# Mutating a minibinder at its interface with CcsA

A tyrosine on a loop of the target, the bacterial cytochrome c biogenesis protein CcsA, marked one edge of the site. Beside it lay a short helix and a hydrophobic patch of methionine, valine, isoleucine and proline. The binder, a 91-residue helical protein, met this surface mainly with helices 1 and 3. All structures and binding effects described here were computed, and none was measured.

Target sequence: MFSKLNLAVAGLLFAGTTAAQTPPPAYEDKYCSGCHAVDQKMVGPALKDVATKYRNQPDAKTYLAQKIRNGGVGVWGNIPMPAADLTDSELKSLVDWITSLK

Starting binder sequence: MEMLIRAIKIQIKFAKEVYKDADKEYKRKLKKVIRKAEKLLKKAEKGGDEKEVREEAIRLMEMVLVYLAKMTGQPYSEELEESFDEWLFNN

This is the structural model for those sequences.
Amino acid sequence: MFSKLNLAVAGLLFAGTTAAQTPPPAYEDKYCSGCHAVDQKMVGPALKDVATKYRNQPDAKTYLAQKIRNGGVGVWGNIPMPAADLTDSELKSLVDWITSLK
Amino acid sequence: MEMLIRAIKIQIKFAKEVYKDADKEYKRKLKKVIRKAEKLLKKAEKGGDEKEVREEAIRLMEMVLVYLAKMTGQPYSEELEESFDEWLFNN
Repeated sequence: MFSKLNLAVAGLLFAGTTAAQTPPPAYEDKYCSGCHAVDQKMVGPALKDVATKYRNQPDAKTYLAQKIRNGGVGVWGNIPMPAADLTDSELKSLVDWITSLK
Repeated sequence: MEMLIRAIKIQIKFAKEVYKDADKEYKRKLKKVIRKAEKLLKKAEKGGDEKEVREEAIRLMEMVLVYLAKMTGQPYSEELEESFDEWLFNN
């Protein structure tokens, strides 16, 4: 009857949008949020500024993955960013999330 | 202010992990940094000035990161470490 059609369509549409806006667990679990805010510079740059800086580079995701895993100094200032101990899945989730910020 | 309070809590957790593996000299420095960070957290929870709280949180975490770089053989600025030591033991 007609009630089955309405419930299936509504549920499918909302699932995708929620996942795209939520920081992945590694953002806090791996201490990134202690130095990086989304909207504002702290110890490290705002993550929106990182996204903006690399948005038009063809290998942005690969470059960011390397910086997060290996750490570094010099690109954003003279304070070292320590290497992060991440699984490949954690790293991918962080990079996908950061590059999605506007 | 809520986002900053959350960040400071994460900073303290991180600093305590660094403290666990530090040698005697850096345990002393990190203990002072952690004490100051815990006092800063209390100030923030009581509604302190957000700009002042952020600036202090940044300073304290920069110290932790430079000390960690030194302890793990990563690149760091010796001049910056000296200035942090001077600040830490005069304040």

Each round mutated the current lead, initially the starting design. Mutated residues always belong to the binder, and the residues they contact belong to the target.

## Helix 1 and its neighbours

Round 1 combined L4I and I10N. Leu4 had grazed the target's Met42, while Ile10 had rested against Tyr31 and Gly34. With these mutations, recognition of the target was predicted to deteriorate. Ile4 made no lasting contact, and Asn10 added hydrogen bonds to Ser33 and the backbone of Glu28 and Gly34. Those bonds may not have repaid the cost of burying a polar amide.

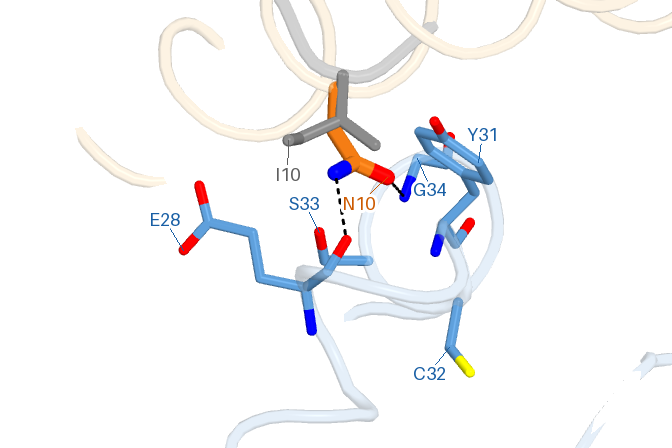
I10N near the target's Glu28, Tyr31, Ser33 and Gly34, with the old side chain gray, the new one orange and target residues blue. In every panel, a dashed line is a polar contact in that particular model; a bond that most other predictions lack is treated as absent in the text.

Round 2 introduced Q11K and I58L. Gln11 had hydrogen-bonded to the backbone of the target's Gly34, and Ile58 had covered Met42 and Val43. With both in place, the modelled binder fell far short of the current lead. Lys11 kept the backbone bond, but Leu58 reached only Val43, and the binder's Ala7 also lost Met42. Poorer coverage of that methionine was one plausible cause.

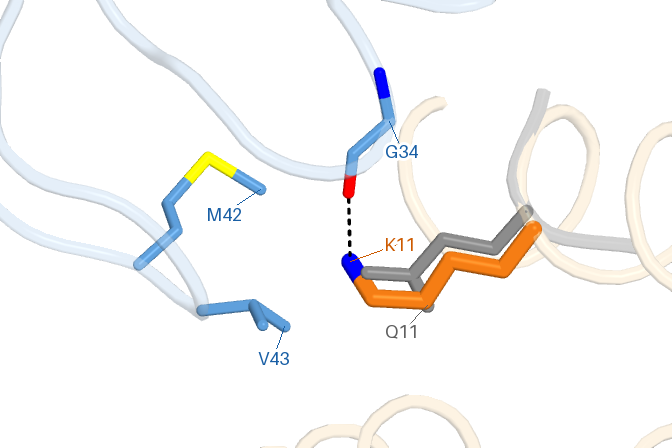
Q11K with the target's Gly34, Met42 and Val43.

Round 3 made F14I, V66F and L80Y. Phe14 had lain against the target's Tyr31, Val66 had brushed Ile79 and Pro80, and Leu80 had brushed Asn78 and Ile79. The set was a predicted loss for binding. Ile14 still met Tyr31, Phe66 had no stable partner, and Tyr80 leaned on Asn78. Giving up an aromatic ring beside the target's tyrosine may have contributed.

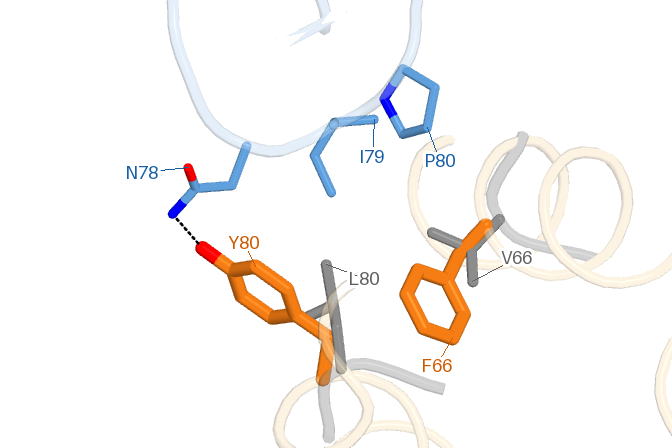
L80Y and V66F near the target's Asn78, Ile79 and Pro80.

Round 4 applied I10L and F14R to two residues that contacted the target's Tyr31, with Ile10 also touching Gly34. The computed change in binding was a decrease. Both replacements kept Tyr31, but Leu10 traded Gly34 for Glu28 and Ser33. The original branched and aromatic pair probably fitted this surface more closely.

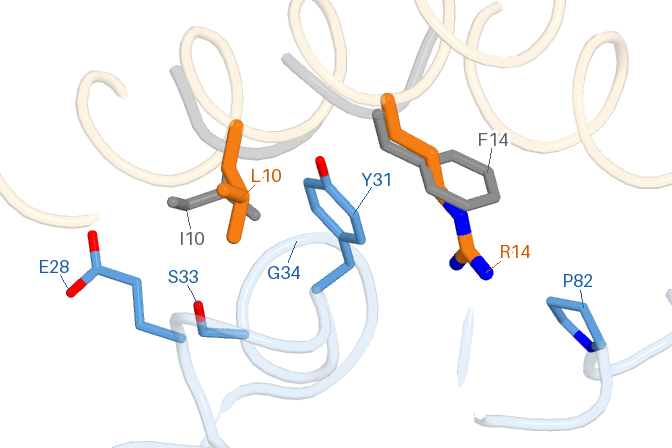
I10L and F14R with the target's Glu28, Tyr31, Ser33, Gly34 and Pro82.

## Helix 3 and the proline-rich loop

Round 5 combined R6K, Q11L and L65N. Arg6 had formed a salt bridge with the target's Glu28, Gln11 had bonded to Gly34, and Leu65 had sat against Ile79 and Pro82. In the model, the mutations left the binder much worse at binding. Lys6 and Leu11 held no partner, and Asn65 only skimmed the hydrophobic patch. Polar anchoring and nonpolar packing were lost together, so neither could be singled out.

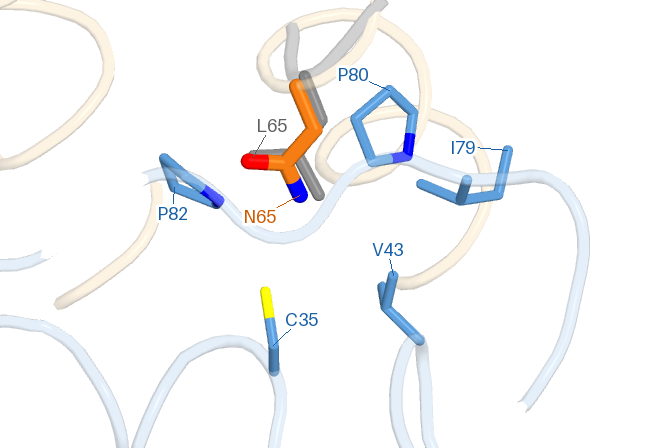
L65N with the target's Cys35, Val43, Ile79, Pro80 and Pro82.

Round 6 made M61L, E62M and L65F. Met61 had contacted the target's Cys35 and Val43, Glu62 had contacted Ile79, and Leu65 had bridged Ile79 and Pro82. Against the target, this form was predicted to perform far worse than the current lead. It could not be placed reliably on the target, leaving no contacts to interpret. The closely fitted face of helix 3 may not have accommodated the new shapes.

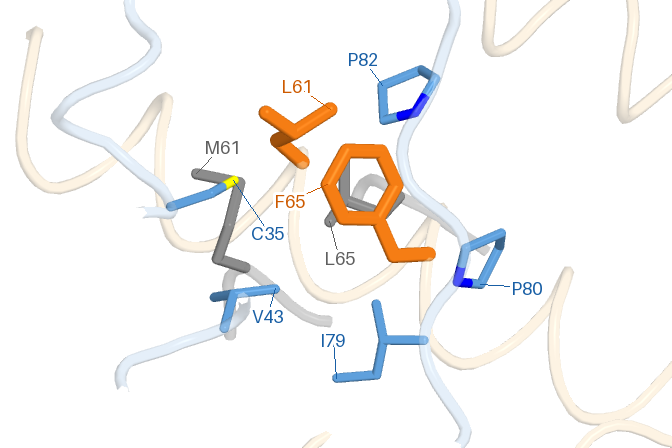
L65F and M61L with the target's Cys35, Val43, Ile79, Pro80 and Pro82.

Round 7 paired R59H with L68Y. Arg59 had no consistent target contact, and Leu68 had touched the target's Pro82. Once these were made, predicted recognition improved, and the variant became the current lead. His59 stayed clear of the target, while Tyr68 lay against Pro82. Aromatic rings often stack well on proline, which made L68Y the likelier contributor, although it was not tested alone.

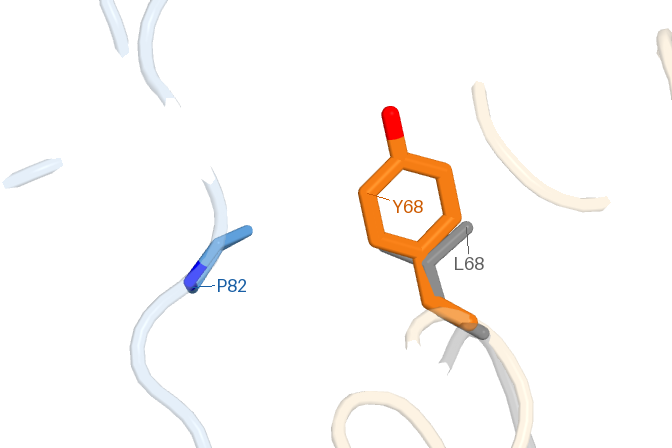
L68Y beside the target's Pro82.

## The polar edge around the target's Glu28

Round 8 introduced R6Y, A7K and Y76L. Arg6 had paired with the target's Glu28, Ala7 had touched Met42, and Tyr76 had grazed Pro80. With these in place, the binder appeared in the model to underperform the current lead. Tyr6 hydrogen-bonded to Glu28 and Ser33, Lys7 bonded to the backbone of Ser33 and His36 while keeping Met42, and Leu76 settled against Pro80. These additions did not explain the decline, though the salt bridge was gone.

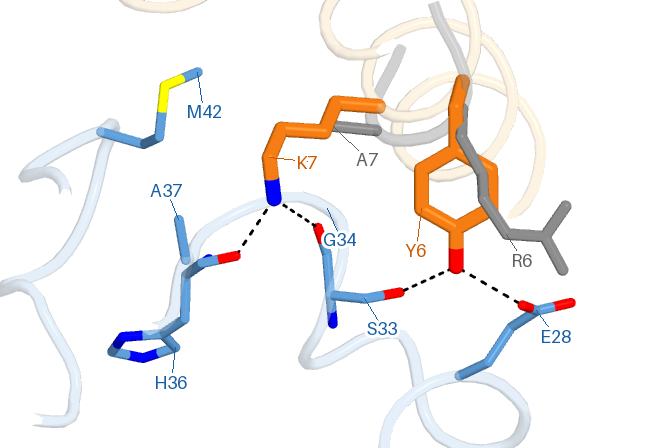
A7K and R6Y with the target's Glu28, Ser33, His36 and Met42.

Round 9 tested R6E and E17F. Arg6 had held its salt bridge to the target's Glu28, and Glu17 had only skirted Tyr31. The pair was predicted to be roughly binding-neutral and was not retained. Glu6 had no partner, while Phe17 rested against Tyr31. Either the new aromatic contact offset the lost salt bridge, or that bridge mattered little here.

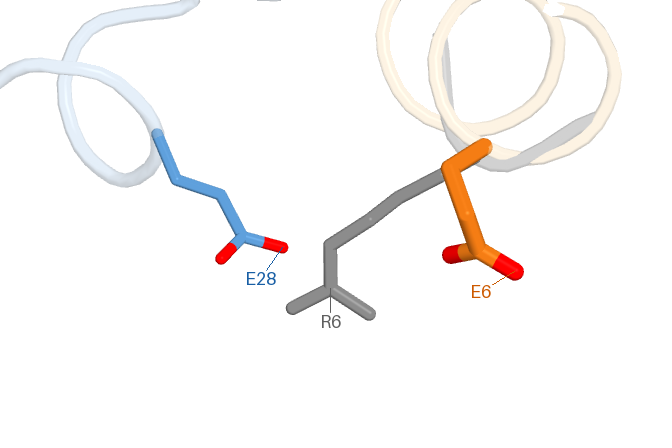
R6E near the target's Glu28.

Round 10 combined R6K, I10M and F14V. The original residues had engaged the target's Glu28, Tyr31 with Gly34, and Tyr31, respectively. Computed binding showed a large decrease. Lys6 did not sustain the salt bridge despite its charge, Met10 spread onto Glu28 and Ser33, and Val14 still reached Tyr31. A smaller side chain at 14 and a more flexible one at 10 may have loosened the fit.

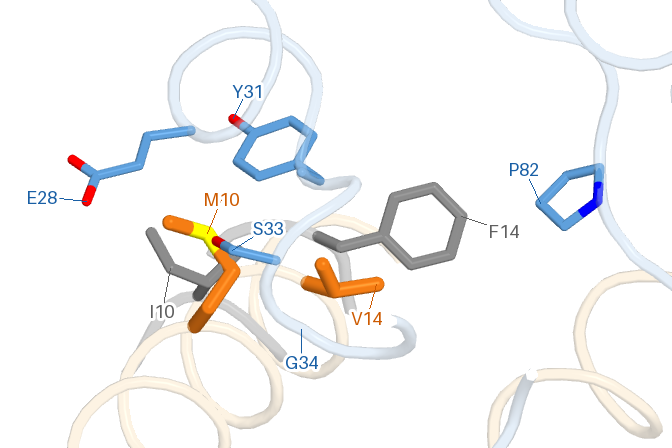
I10M and F14V with the target's Glu28, Tyr31, Ser33, Gly34 and Pro82.

## Helix 2 and the rim of the interface

Round 11 placed A37R and E38K in helix 2, where neither original residue had a regular target contact. In the model, the pair left the binder far worse at binding. The new residues also stayed away from the target, so contacts offered no explanation. The added positive charge might have affected the binder's own fold or electrostatics.

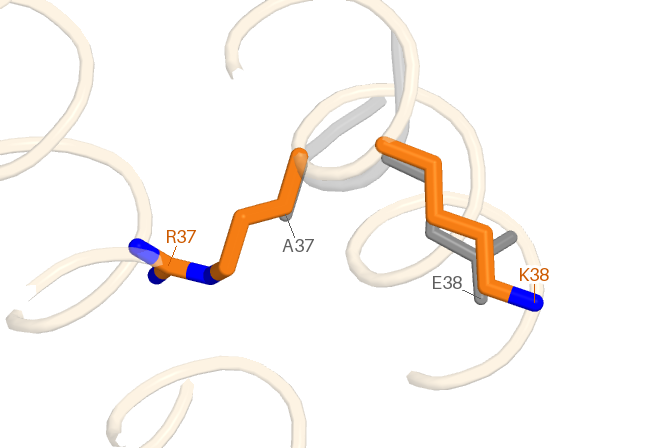
A37R and E38K, with no target residue close enough to be drawn.

Round 12 made A7S and L80F. Ala7 had touched the target's Met42, and Leu80 had lightly met Asn78 and Ile79. This form was expected to perform much worse against the target than the current lead. Ser7 bonded to the backbone of Ser33 and Gly34 but left Met42, while Phe80 pressed against Asn78 and Ile79. Losing the methionine contact could have been costly, as could an aromatic at 80, which also featured in round 3.

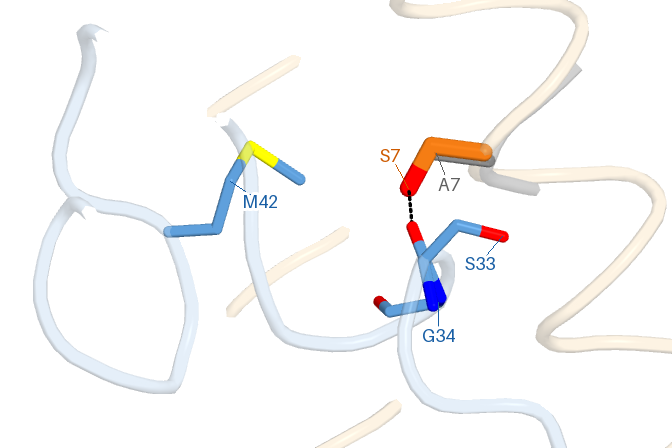
A7S with the target's Ser33, Gly34 and Met42.

Round 13 combined A7K, R54Q and Q74R. Ala7 had contacted the target's Met42, Arg54 had by then only grazed Gln40, and Gln74 had brushed Met81, Pro82 and Ala83. With these mutations, recognition was predicted to improve, and the variant became the current lead. Lys7 bonded to the backbone of Ser33 and His36 while retaining Met42. Gln54 hydrogen-bonded to Gln40 and also lay against Met42, whereas Arg74 only skimmed Asn70 and Ala83. Adding hydrogen bonds while covering the methionine probably helped, although A7K had not sufficed alongside the other mutations of round 8.

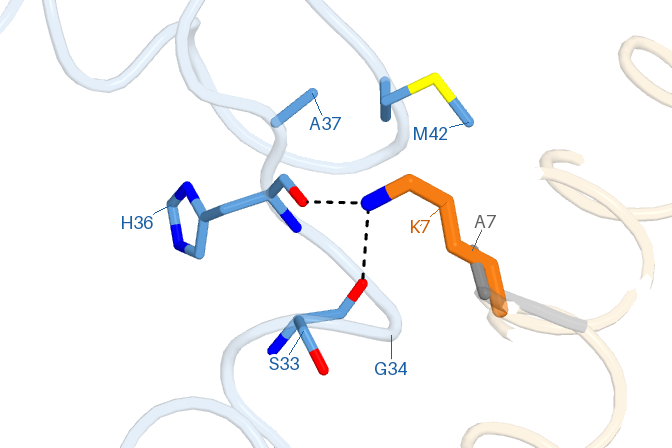
A7K with the target's Ser33, Gly34, His36, Ala37 and Met42.

## Helix 1 and the loop after helix 3

Round 14 introduced R6K and Q11K at the residues bonded to the target's Glu28 and Gly34. With both lysines in place, the modelled binder fell well below the current lead. Lys11 kept its backbone bond, but Lys6 lost Glu28, as did the binder's Ile10, and Gln54 slipped off Met42. Lysine apparently could not reproduce the geometry of arginine's forked guanidinium group, and the extra charge at 11 may have added a penalty.

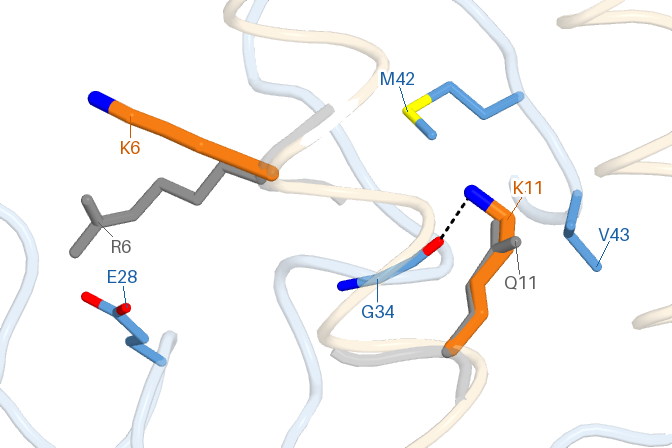
Q11K and R6K with the target's Glu28, Gly34, Met42 and Val43.

Round 15 made R6E, R74T and P75I. Arg6 had paired with the target's Glu28, Arg74 had grazed Asn70 and Ala83, and Pro75 had rested on Val73. The set was a large predicted loss for binding. Glu6 and Thr74 had no lasting partners, and Ile75 scarcely reached Val73. Since R6E had been tolerated alongside E17F, suspicion also fell on the loop, where proline may have held a useful conformation.

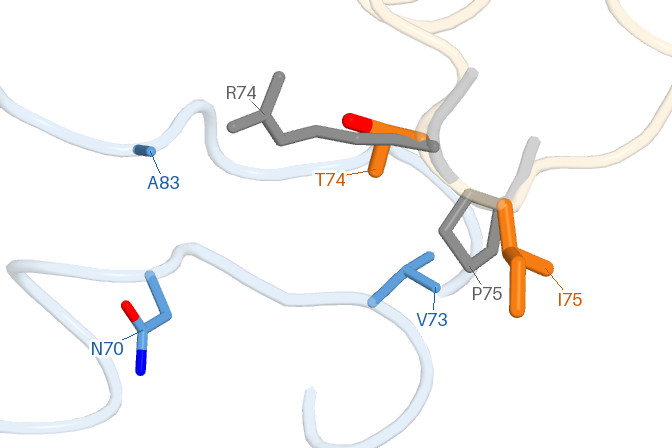
P75I and R74T with the target's Asn70, Val73 and Ala83.

## The hydrophobic patch and its borders

Round 16 paired I58M with L65F. Ile58 had covered the target's Met42 and Val43, and Leu65 had covered Ile79 and Pro82. The computed change in binding was a steep decrease. As in round 6, which also included L65F, no dependable bound arrangement emerged. This suggested that phenylalanine was too bulky at 65.

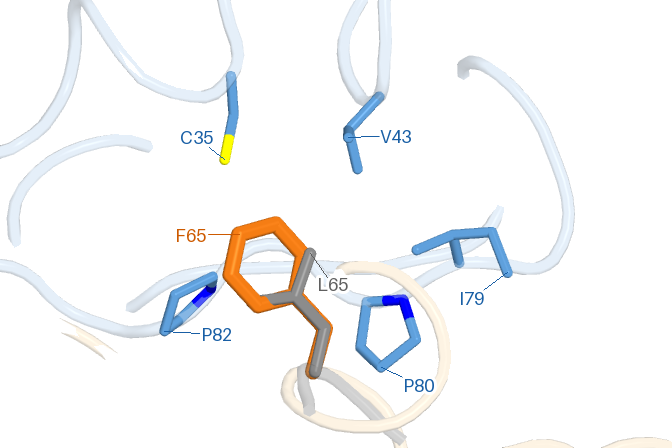
L65F with the target's Cys35, Val43, Ile79, Pro80 and Pro82.

Round 17 combined K7A, I10M and M63I. Lys7 had engaged the target's Ser33, His36 and Met42, Ile10 had met Glu28, Tyr31 and Gly34, and Met63 had no regular partner. In the model, the binder became much worse at binding. Met10 kept the same neighbours and Ile63 stayed out of contact, but Ala7 only brushed the surface. The binder's Arg6 and Gln54 also lost their contacts, consistent with Lys7 helping to seat this end of the interface, though K7A was not isolated.

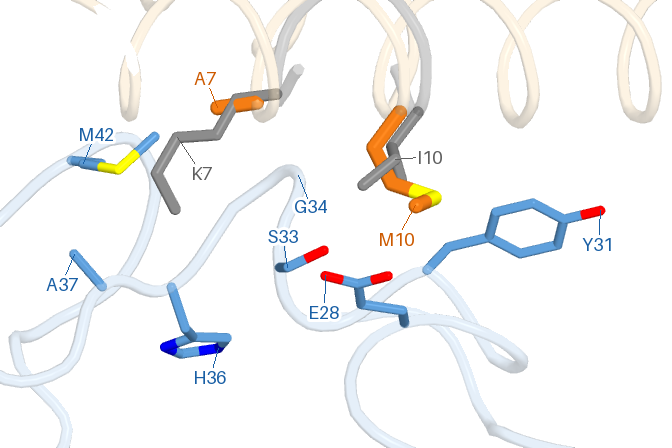
I10M and K7A with the target's Glu28, Tyr31, Ser33, His36 and Met42.

Round 18 introduced R6N and A69M. Arg6 had bridged to the target's Glu28, and Ala69 had fitted against Pro80. This form was predicted to perform far worse than the current lead. Asn6 found no partner, and Met69 reached both Pro80 and Pro82, while the binder's Leu65 lost Ile79. The longer side chain may have wedged helix 3 away from the loop, adding to any cost of the missing salt bridge.

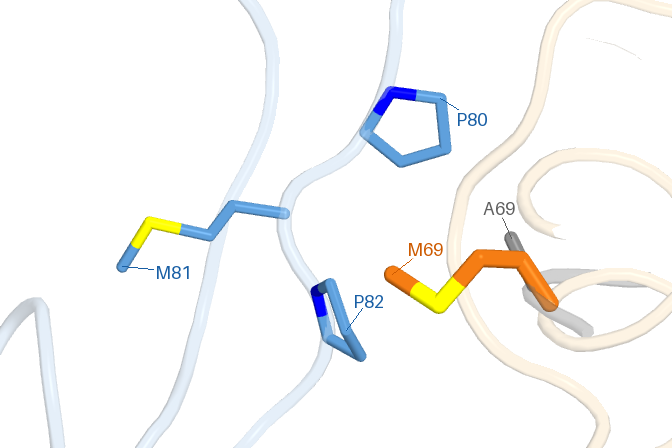
A69M with the target's Pro80, Met81 and Pro82.

Round 19 made L4F and I58M. Leu4 had grazed the target's Met42, and Ile58 had covered Met42 and Val43. With these mutations, predicted recognition deteriorated. Phe4 gained contact with Met42 and Met58 kept both partners, but the binder's Gln54 lost Met42, perhaps through crowding. The complex remained interpretable with I58M, which further implicated L65F in round 16.

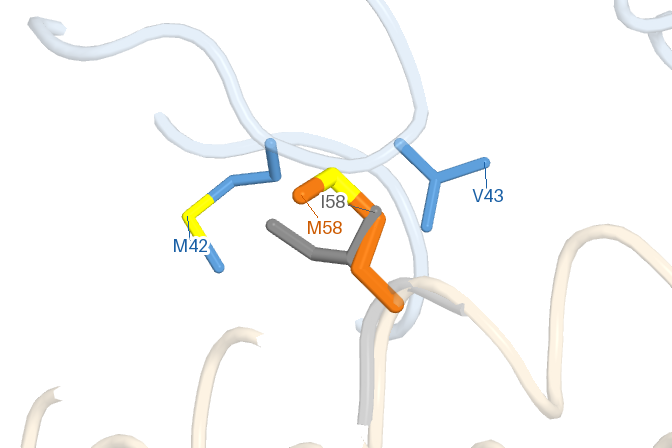
I58M with the target's Met42 and Val43.

## What the target wants from a binder

The best design came from round 13 and carried A7K, R54Q, R59H, L68Y and Q74R. It was predicted to bind far better than the starting design, with a confidently modelled interface.

Final binder sequence: MEMLIRKIKIQIKFAKEVYKDADKEYKRKLKKVIRKAEKLLKKAEKGGDEKEVQEEAIHLMEMVLVYYAKMTGRPYSEELEESFDEWLFNN

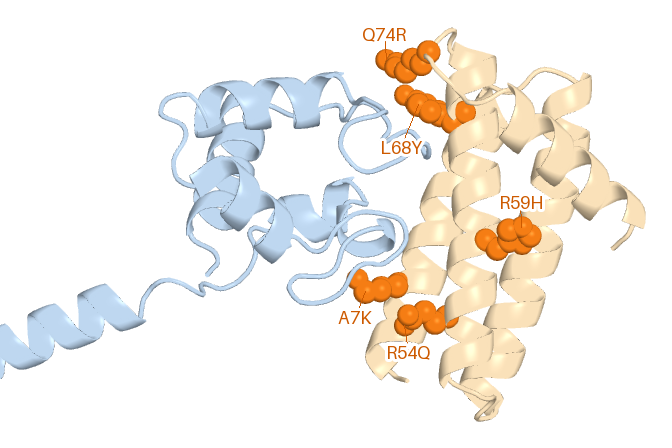
The final complex, with the target pale blue, the binder pale orange and side chains that differ from the start shown as orange spheres.

Because mutations came in groups, the preferences at single positions remained inferences. On helix 1, the predictions favored branched Ile10 and aromatic Phe14 against the target's Tyr31. They also favored Lys7 and Gln11 for bonding to exposed target backbone, and Arg6 opposite Glu28, although that salt bridge was dispensable in one combination.

On helix 3, the predictions favored a close, largely nonpolar fit. Ile58 and Met61 covered the target's Met42, Val43 and Cys35, with polar Gln54 reaching Gln40 at the edge. Medium-sized Leu65, aromatic Tyr68 and small Ala69 met the target's Ile79, Pro82 and Pro80, and Pro75 in the following loop rested on Val73.

The predictions argued against a bulky or polar residue at binder position 65, a long one at 69, aromatics at 80, lysine at 6 or 11, and added positive charge at 37 and 38. New hydrogen bonds accompanied a predicted gain only when the surrounding hydrophobic fit was preserved.